# Tuning an antibody against a HEAT repeat protein

The target is a HEAT repeat domain-containing protein from Chloroflexota, and the sequence here may be just one domain of it.

Target: MMTDNVNKLEYLLKQLNHVITSMRYSAARALGEYGDPAAIEPLLQTLKNDPVPAVRDAARIALLELGVDPTFAD

The binder is an antibody Fv with heavy and light variable domains.

Starting design: VH: QVQLQQPGAELVKPGASVKLSCKASGYDVTYTRMNWVKQRPGQGLEWIGNIFFFSGKTHYNEKFKNKATLTVDTSSSTAYMQLSSLTSDDSAVYYCANRRDSDVYWGQGTLVTVSA VL: DIVMTQAAPSVPVTPGESVSISCRSSKSVTLLGIYTQLYWFLQRPGQSPQLLIYRASNRHSGVPDRFSGSGSGTAFTLRISRVEAEDVGVYYCLQAATAVYTFGAGTKLELK

The predicted pose of the binder on its target:
């Protein structure tokens, strides 16, 4: 059995780079709900670089959940 | 036309609680965080905390964690801050502020006076 | 928490002078090494604060170009060229790089 805190965070961070779009979307939203600030920089990378708008939107919502307002427009 | 509407003043007794409101209009609050800021007379700005309208998730300055409780009513676009166990140190102006894109909108502030 | 230090509590100025106001952070306020979450606000007497500069160097809409922000990492400067009487007030920096935001103590700009 995975330990909830360590394995869950590492699992979700890995899924942010999944080849399947729905897996990246779900990982971004789950990272926001999980609430660990270690996800902030990976989520900013997703917001900046993910080719799919829905995944970028998921990353933006997750960042707001983590208390950081995304700031790339400028 | 963005506005954050706050009551002008609240007079309260020591030991009581007060619930301050901040009503947003002119934009969609859903994916925004409402911030609360304290300023005592002649003093600087202190960030109290904020709340995400979408989820109700809060973050607090540790100094205010046992003093302030933040809530939202998304259907009325209104954020609330309850201040508990009031003392004279809580007498201040309390602002709400919302950051959206490259803008920051401020309410006009509520003057809370704690007096016996 | 990230501590924000504005070393000067006040700066006296004569209209027409240029001044600089400093702000330092105890940790980097830059995300991804390039996005600085540093904001400058002006509070004029009797008013709510108003945004001047966002992300260290971007003037907010309607802010005169005599205001400019610069800096990176942990050291930031607000420069006001050719100060006018309406620039009097208290200037605050704010970091928003983490979930817990922090204001500096403020720097009061006063006419000599």

The site includes helical target residues E41, L44, Q45, K48, I61, L64 to L66 and T71 to A73, plus the loop from G67 to D69. Numbering is sequential along each chain. Antibody residues are marked heavy or light, and unmarked residues belong to the target.

All structures and binding effects described here come from computational prediction, not from laboratory measurement.

## Both chains around the target loop

Here's the takeaway for round 1, heavy S55->T/R99->S: predicted binding deteriorates. In CDR-H2, heavy S55 hydrogen bonds to E65, whereas threonine only rests against it. In CDR-H3, heavy R99 gives up its salt bridge and backbone hydrogen bond with D69, and the serine meets F72 and the A73 backbone instead. Either loss could be responsible.

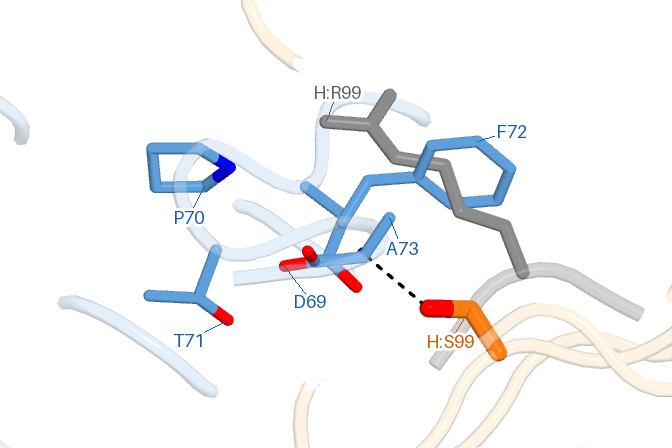
Heavy R99->S near target D69 to A73, with the old side chain gray, the new one orange and target residues blue. Only one of the repeated predictions is pictured each time, with dashes for its possible hydrogen bonds; a bond that most other predictions lack is treated as absent in the text.

Relative to the best design so far, round 2's light L32->K/R55->Y weakens the predicted association. Light L32, in CDR-L1, lies against E41, L44 and Q45, but lysine only grazes E41 despite its complementary charge. In CDR-L2, light Y55 trades arginine's hydrogen bond to the A73 backbone for one to T71. Lost leucine packing is a plausible cause, though the pair is not separated.

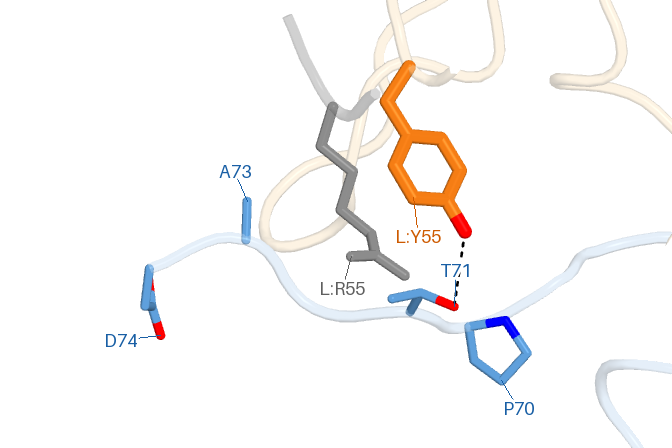
Light R55->Y beside target P70, T71, A73 and D74.

With heavy R33->S/light L31->F in round 3, the binder is predicted to bind far less tightly. Heavy R33, in CDR-H1, normally hydrogen bonds to the L64 backbone and touches G67, while light L31 meets L44. The variant cannot be placed reliably on the target. Serine may leave a gap, or phenylalanine may crowd its neighbors.

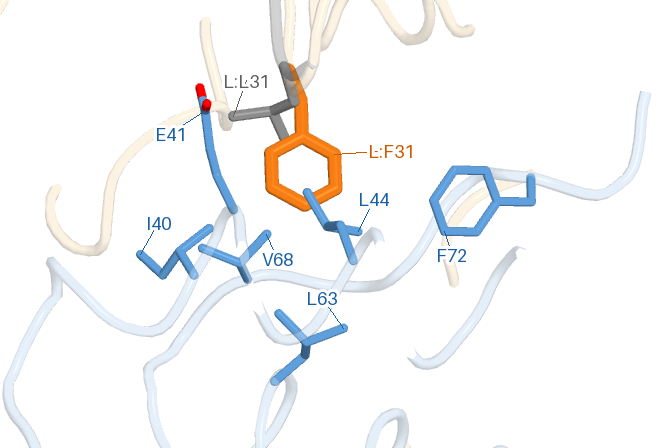
Light L31->F, laid onto the earlier design's pose, with target I40, E41, L44, L63, V68 and F72.

## CDR-H2 and the helix carrying E65

With heavy F52->Y in round 4, the binder is expected to grip the target far worse. The phenylalanine sits against L64 and E65, and tyrosine yields no trustworthy complex. Only a hydroxyl has been added, which suggests a snug spot with no room or partner for a polar tip.

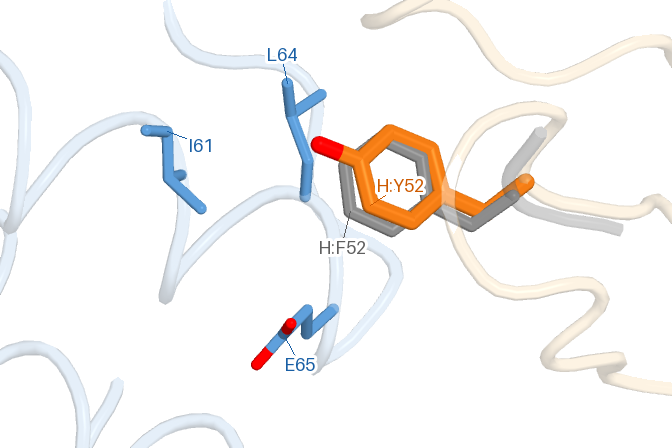
Heavy F52->Y beside target I61, L64 and E65.

Round 5's variant, heavy S55->Y, behaves as a severely compromised binder in the prediction. Serine's hydrogen bond to E65 gives way to an uncertain binding arrangement. Tyrosine also has a hydroxyl, but at the end of a long ring. Together with the threonine in round 1, this suggests that the position needs a very small donor.

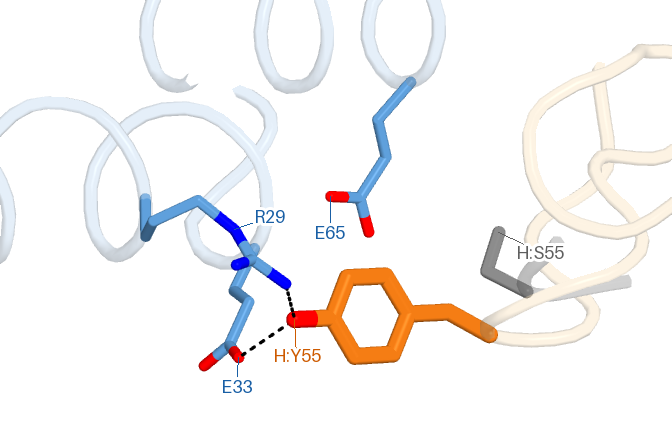
Heavy S55->Y with target R29, E33 and E65.

## The CDR3 loops and CDR-L1

Bottom line on round 6, heavy R100->P/light Y101->R: improved predicted binding, and both substitutions carry forward. Heavy position 100 has no persistent target contact before or after. Light R101, in CDR-L3, hydrogen bonds to the G67 backbone just as tyrosine does.

Elsewhere, the light L32 backbone gains a hydrogen bond to E41 and light Q37 meets F72, while heavy R99 loses its hydrogen bond to the D69 backbone. Proline may stiffen CDR-H3, or arginine may suit the acidic surroundings, but neither can be credited alone.

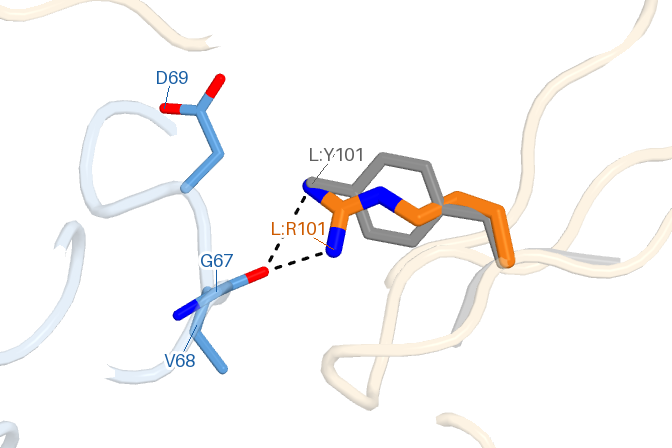
Light Y101->R beside target G67, V68 and D69.

Here's the takeaway for round 7, light L31->E: computed binding deteriorates. The leucine now touches both L44 and F72, and glutamate keeps only L44. Neighboring light L32 also loses its hold on E41. A carboxylate probably fits poorly on a greasy patch next to another acid.

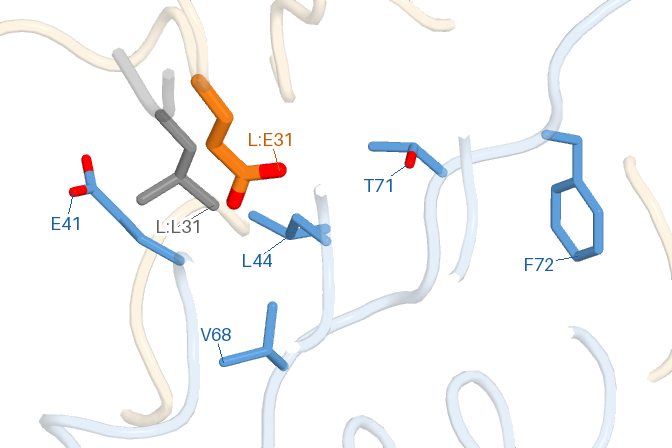
Light L31->E among target E41, L44, V68, T71 and F72.

Compared with the best design so far, round 8's light Q37->N/A99->E weakens the modelled association. The shorter asparagine, in CDR-L1, leaves F72 and merely brushes V68 and D69. In CDR-L3, light E99 contacts G67 more fully than alanine does, but brings negative charge toward an acidic region. Either could hurt, and the bond from the light L32 backbone to E41 disappears too.

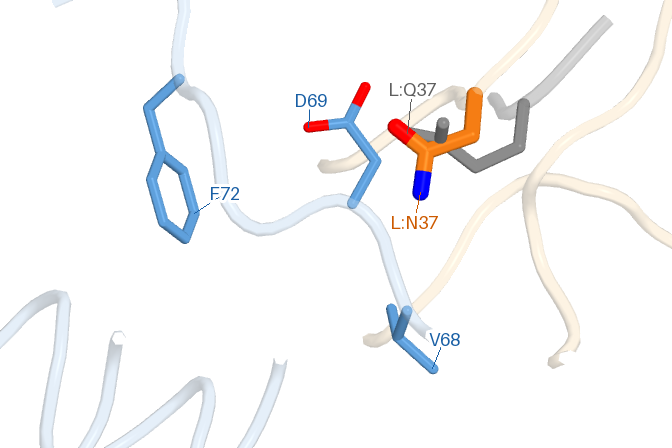
Light Q37->N near target V68, D69 and F72.

With light L32->P in round 9, the binder appears in the prediction to bind far less tightly. Proline still touches E41 but loses L44 and Q45. It has no backbone NH to donate, and the backbone hydrogen bond to E41 is gone. Like the lysine of round 2, it fails to cover the surface that leucine spans, and it may also distort the loop.

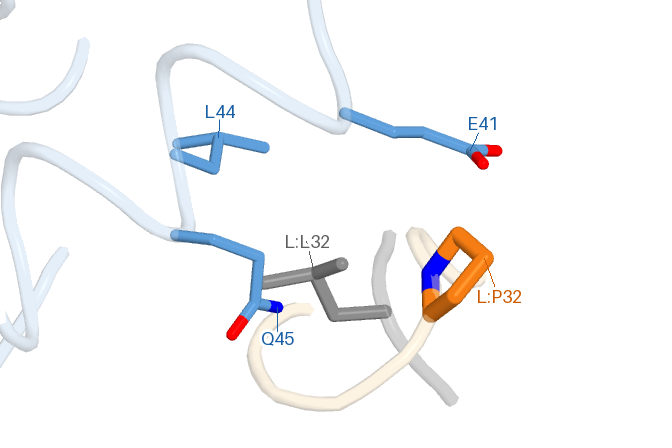
Light L32->P facing target E41, L44 and Q45.

With light L31->I in round 10, the binder is predicted to grip the target worse. Isoleucine touches E41 and L44 but not F72. Light Q37 also loses F72, and light L32 loses its backbone bond to E41. Hydrophobicity alone seems insufficient: branching closer to the backbone may shift how the whole loop sits.

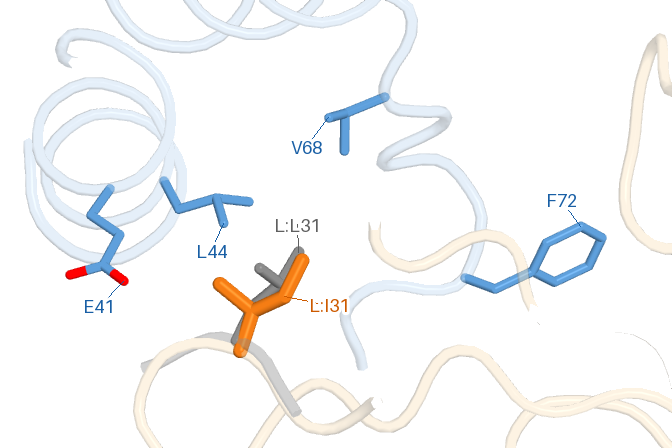
Light L31->I among target E41, L44, V68 and F72.

Round 11's variant, heavy D101->T/light R101->P, is modelled as a compromised binder. Heavy D101 only skims T71, whereas the threonine's backbone hydrogen bonds to it. Light P101, however, has no lasting target contact. The lost bond to the G67 backbone, which both tyrosine and arginine supply, may outweigh the gain, though neither substitution is tested alone.

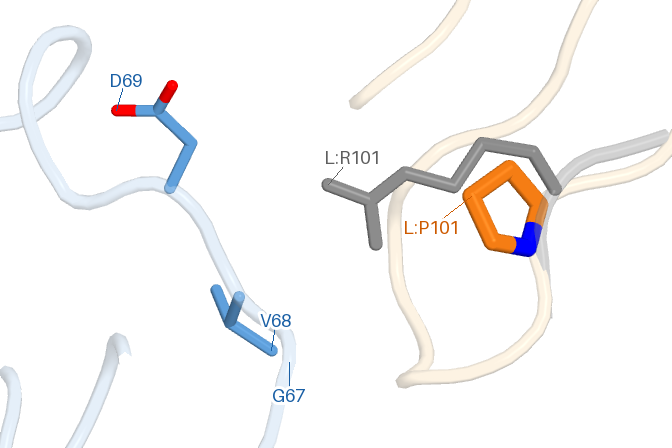
Light R101->P beside target G67, V68 and D69.

## Around F72 and the G67 loop

Bottom line on round 12, light Q37->L: improved predicted binding, making this the best design so far. Both residues lie against F72, so the contacts alone do not explain the gain. A likely reason is that leucine offers the aromatic ring a nonpolar surface, without an amide that must shed water.

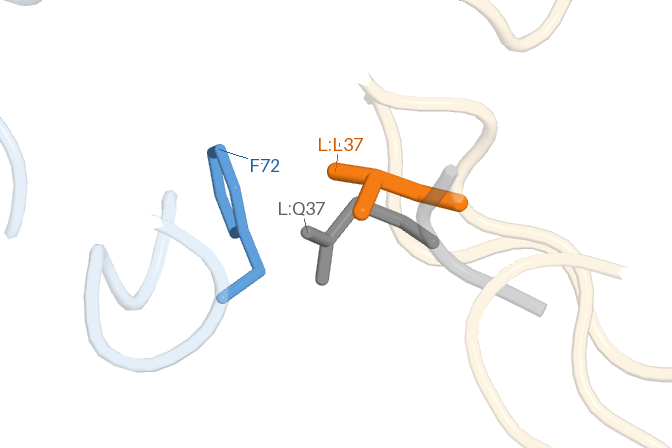
Light Q37->L against target F72.

Here's the takeaway for round 13, light L37->A: expected binding deteriorates. Alanine still touches F72, but its lone methyl presumably covers less of the ring. Heavy F54 also loses contact with I61. Heavy R99 gains a salt bridge with D69 and a hydrogen bond to T71, so extra polar contacts do not guarantee a better outcome.

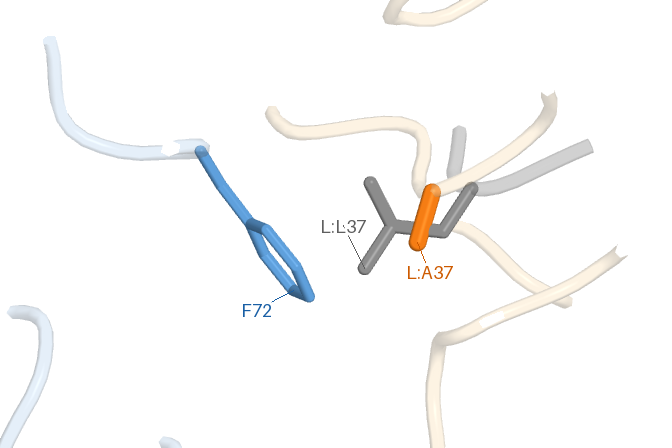
Light L37->A against target F72.

Relative to the best design so far, round 14's heavy R33->L strengthens the predicted association, and it is kept. Arginine hydrogen bonds to the L64 backbone and touches L64 and G67. Leucine drops that bond but extends the packing to V68 and D69, while light Y35 loses a hydrogen bond to K48. Nonpolar bulk seems to suit this spot better than a partly buried charge, and the serine of round 3 offers little such bulk.

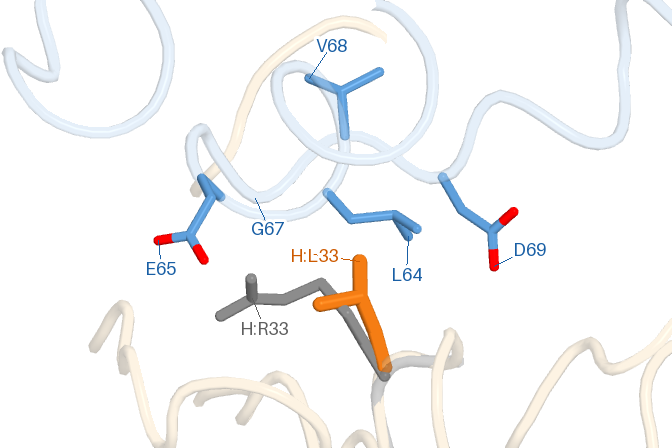
Heavy R33->L with target L64, E65, G67, V68 and D69.

With light L37->F/R55->L in round 15, the binder is computed to bind about as tightly, so neither substitution is adopted. Light F37 keeps F72 and reaches L44 and V68 as well. Light L55 rests on F72, as the arginine now does. Meanwhile heavy L33 loses V68, heavy H59 loses G67 and light Y35 loses A73, so gains and losses may cancel.

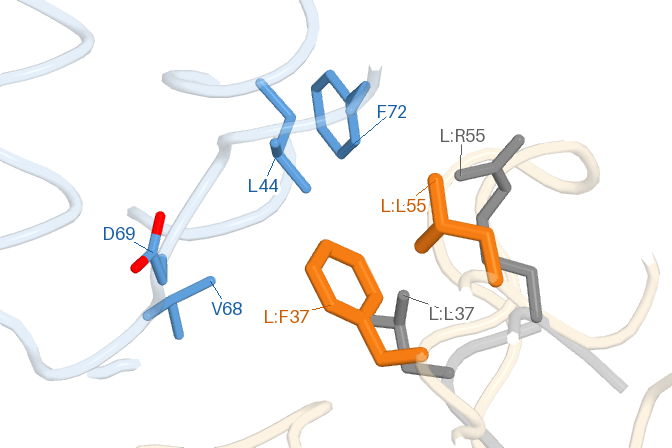
Light L37->F/R55->L with target L44, V68, D69 and F72.

## The whole interface

The best design overall comes from round 14 and carries heavy R33->L/R100->P and light Q37->L/Y101->R. It is predicted to bind far better than the start, with a confidently modelled interface.

Final design: VH: QVQLQQPGAELVKPGASVKLSCKASGYDVTYTLMNWVKQRPGQGLEWIGNIFFFSGKTHYNEKFKNKATLTVDTSSSTAYMQLSSLTSDDSAVYYCANRPDSDVYWGQGTLVTVSA VL: DIVMTQAAPSVPVTPGESVSISCRSSKSVTLLGIYTLLYWFLQRPGQSPQLLIYRASNRHSGVPDRFSGSGSGTAFTLRISRVEAEDVGVYYCLQAATAVRTFGAGTKLELK

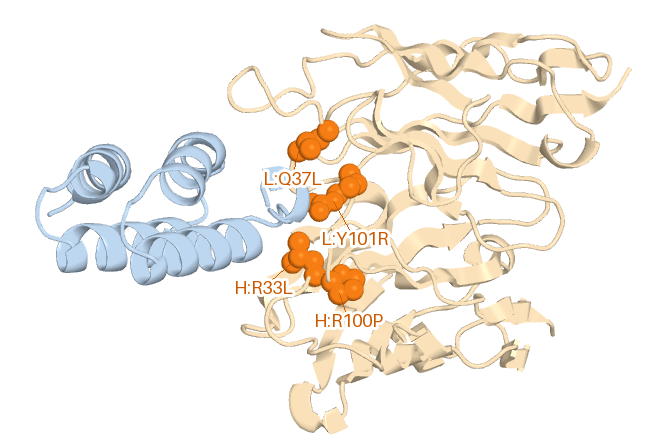
The final complex, with the target pale blue, the binder pale orange and side chains that differ from the start as orange spheres.

The predictions favor well-fitted nonpolar side chains across this site. Leucine suits heavy 33 against L64 and the G67 loop, and heavy 52 calls for phenylalanine against I61, L64 and E65. Light 31 and 32 favor leucines over E41 and L44. Light 37 needs a substantial hydrophobic residue against F72, with light Y35 and R55 alongside.

The favored polar contacts are precise: serine at heavy 55 for E65, the light 32 backbone for E41, and a donor at light 101 for the G67 backbone. Arginine serves at that last position, in company with proline at heavy 100.

The predictions argue against tyrosine at heavy 52 or 55, glutamate or isoleucine at light 31, proline at light 32 and alanine at light 37. More tentatively, because they appear only in paired substitutions, they also disfavor lysine at light 32 and proline at light 101.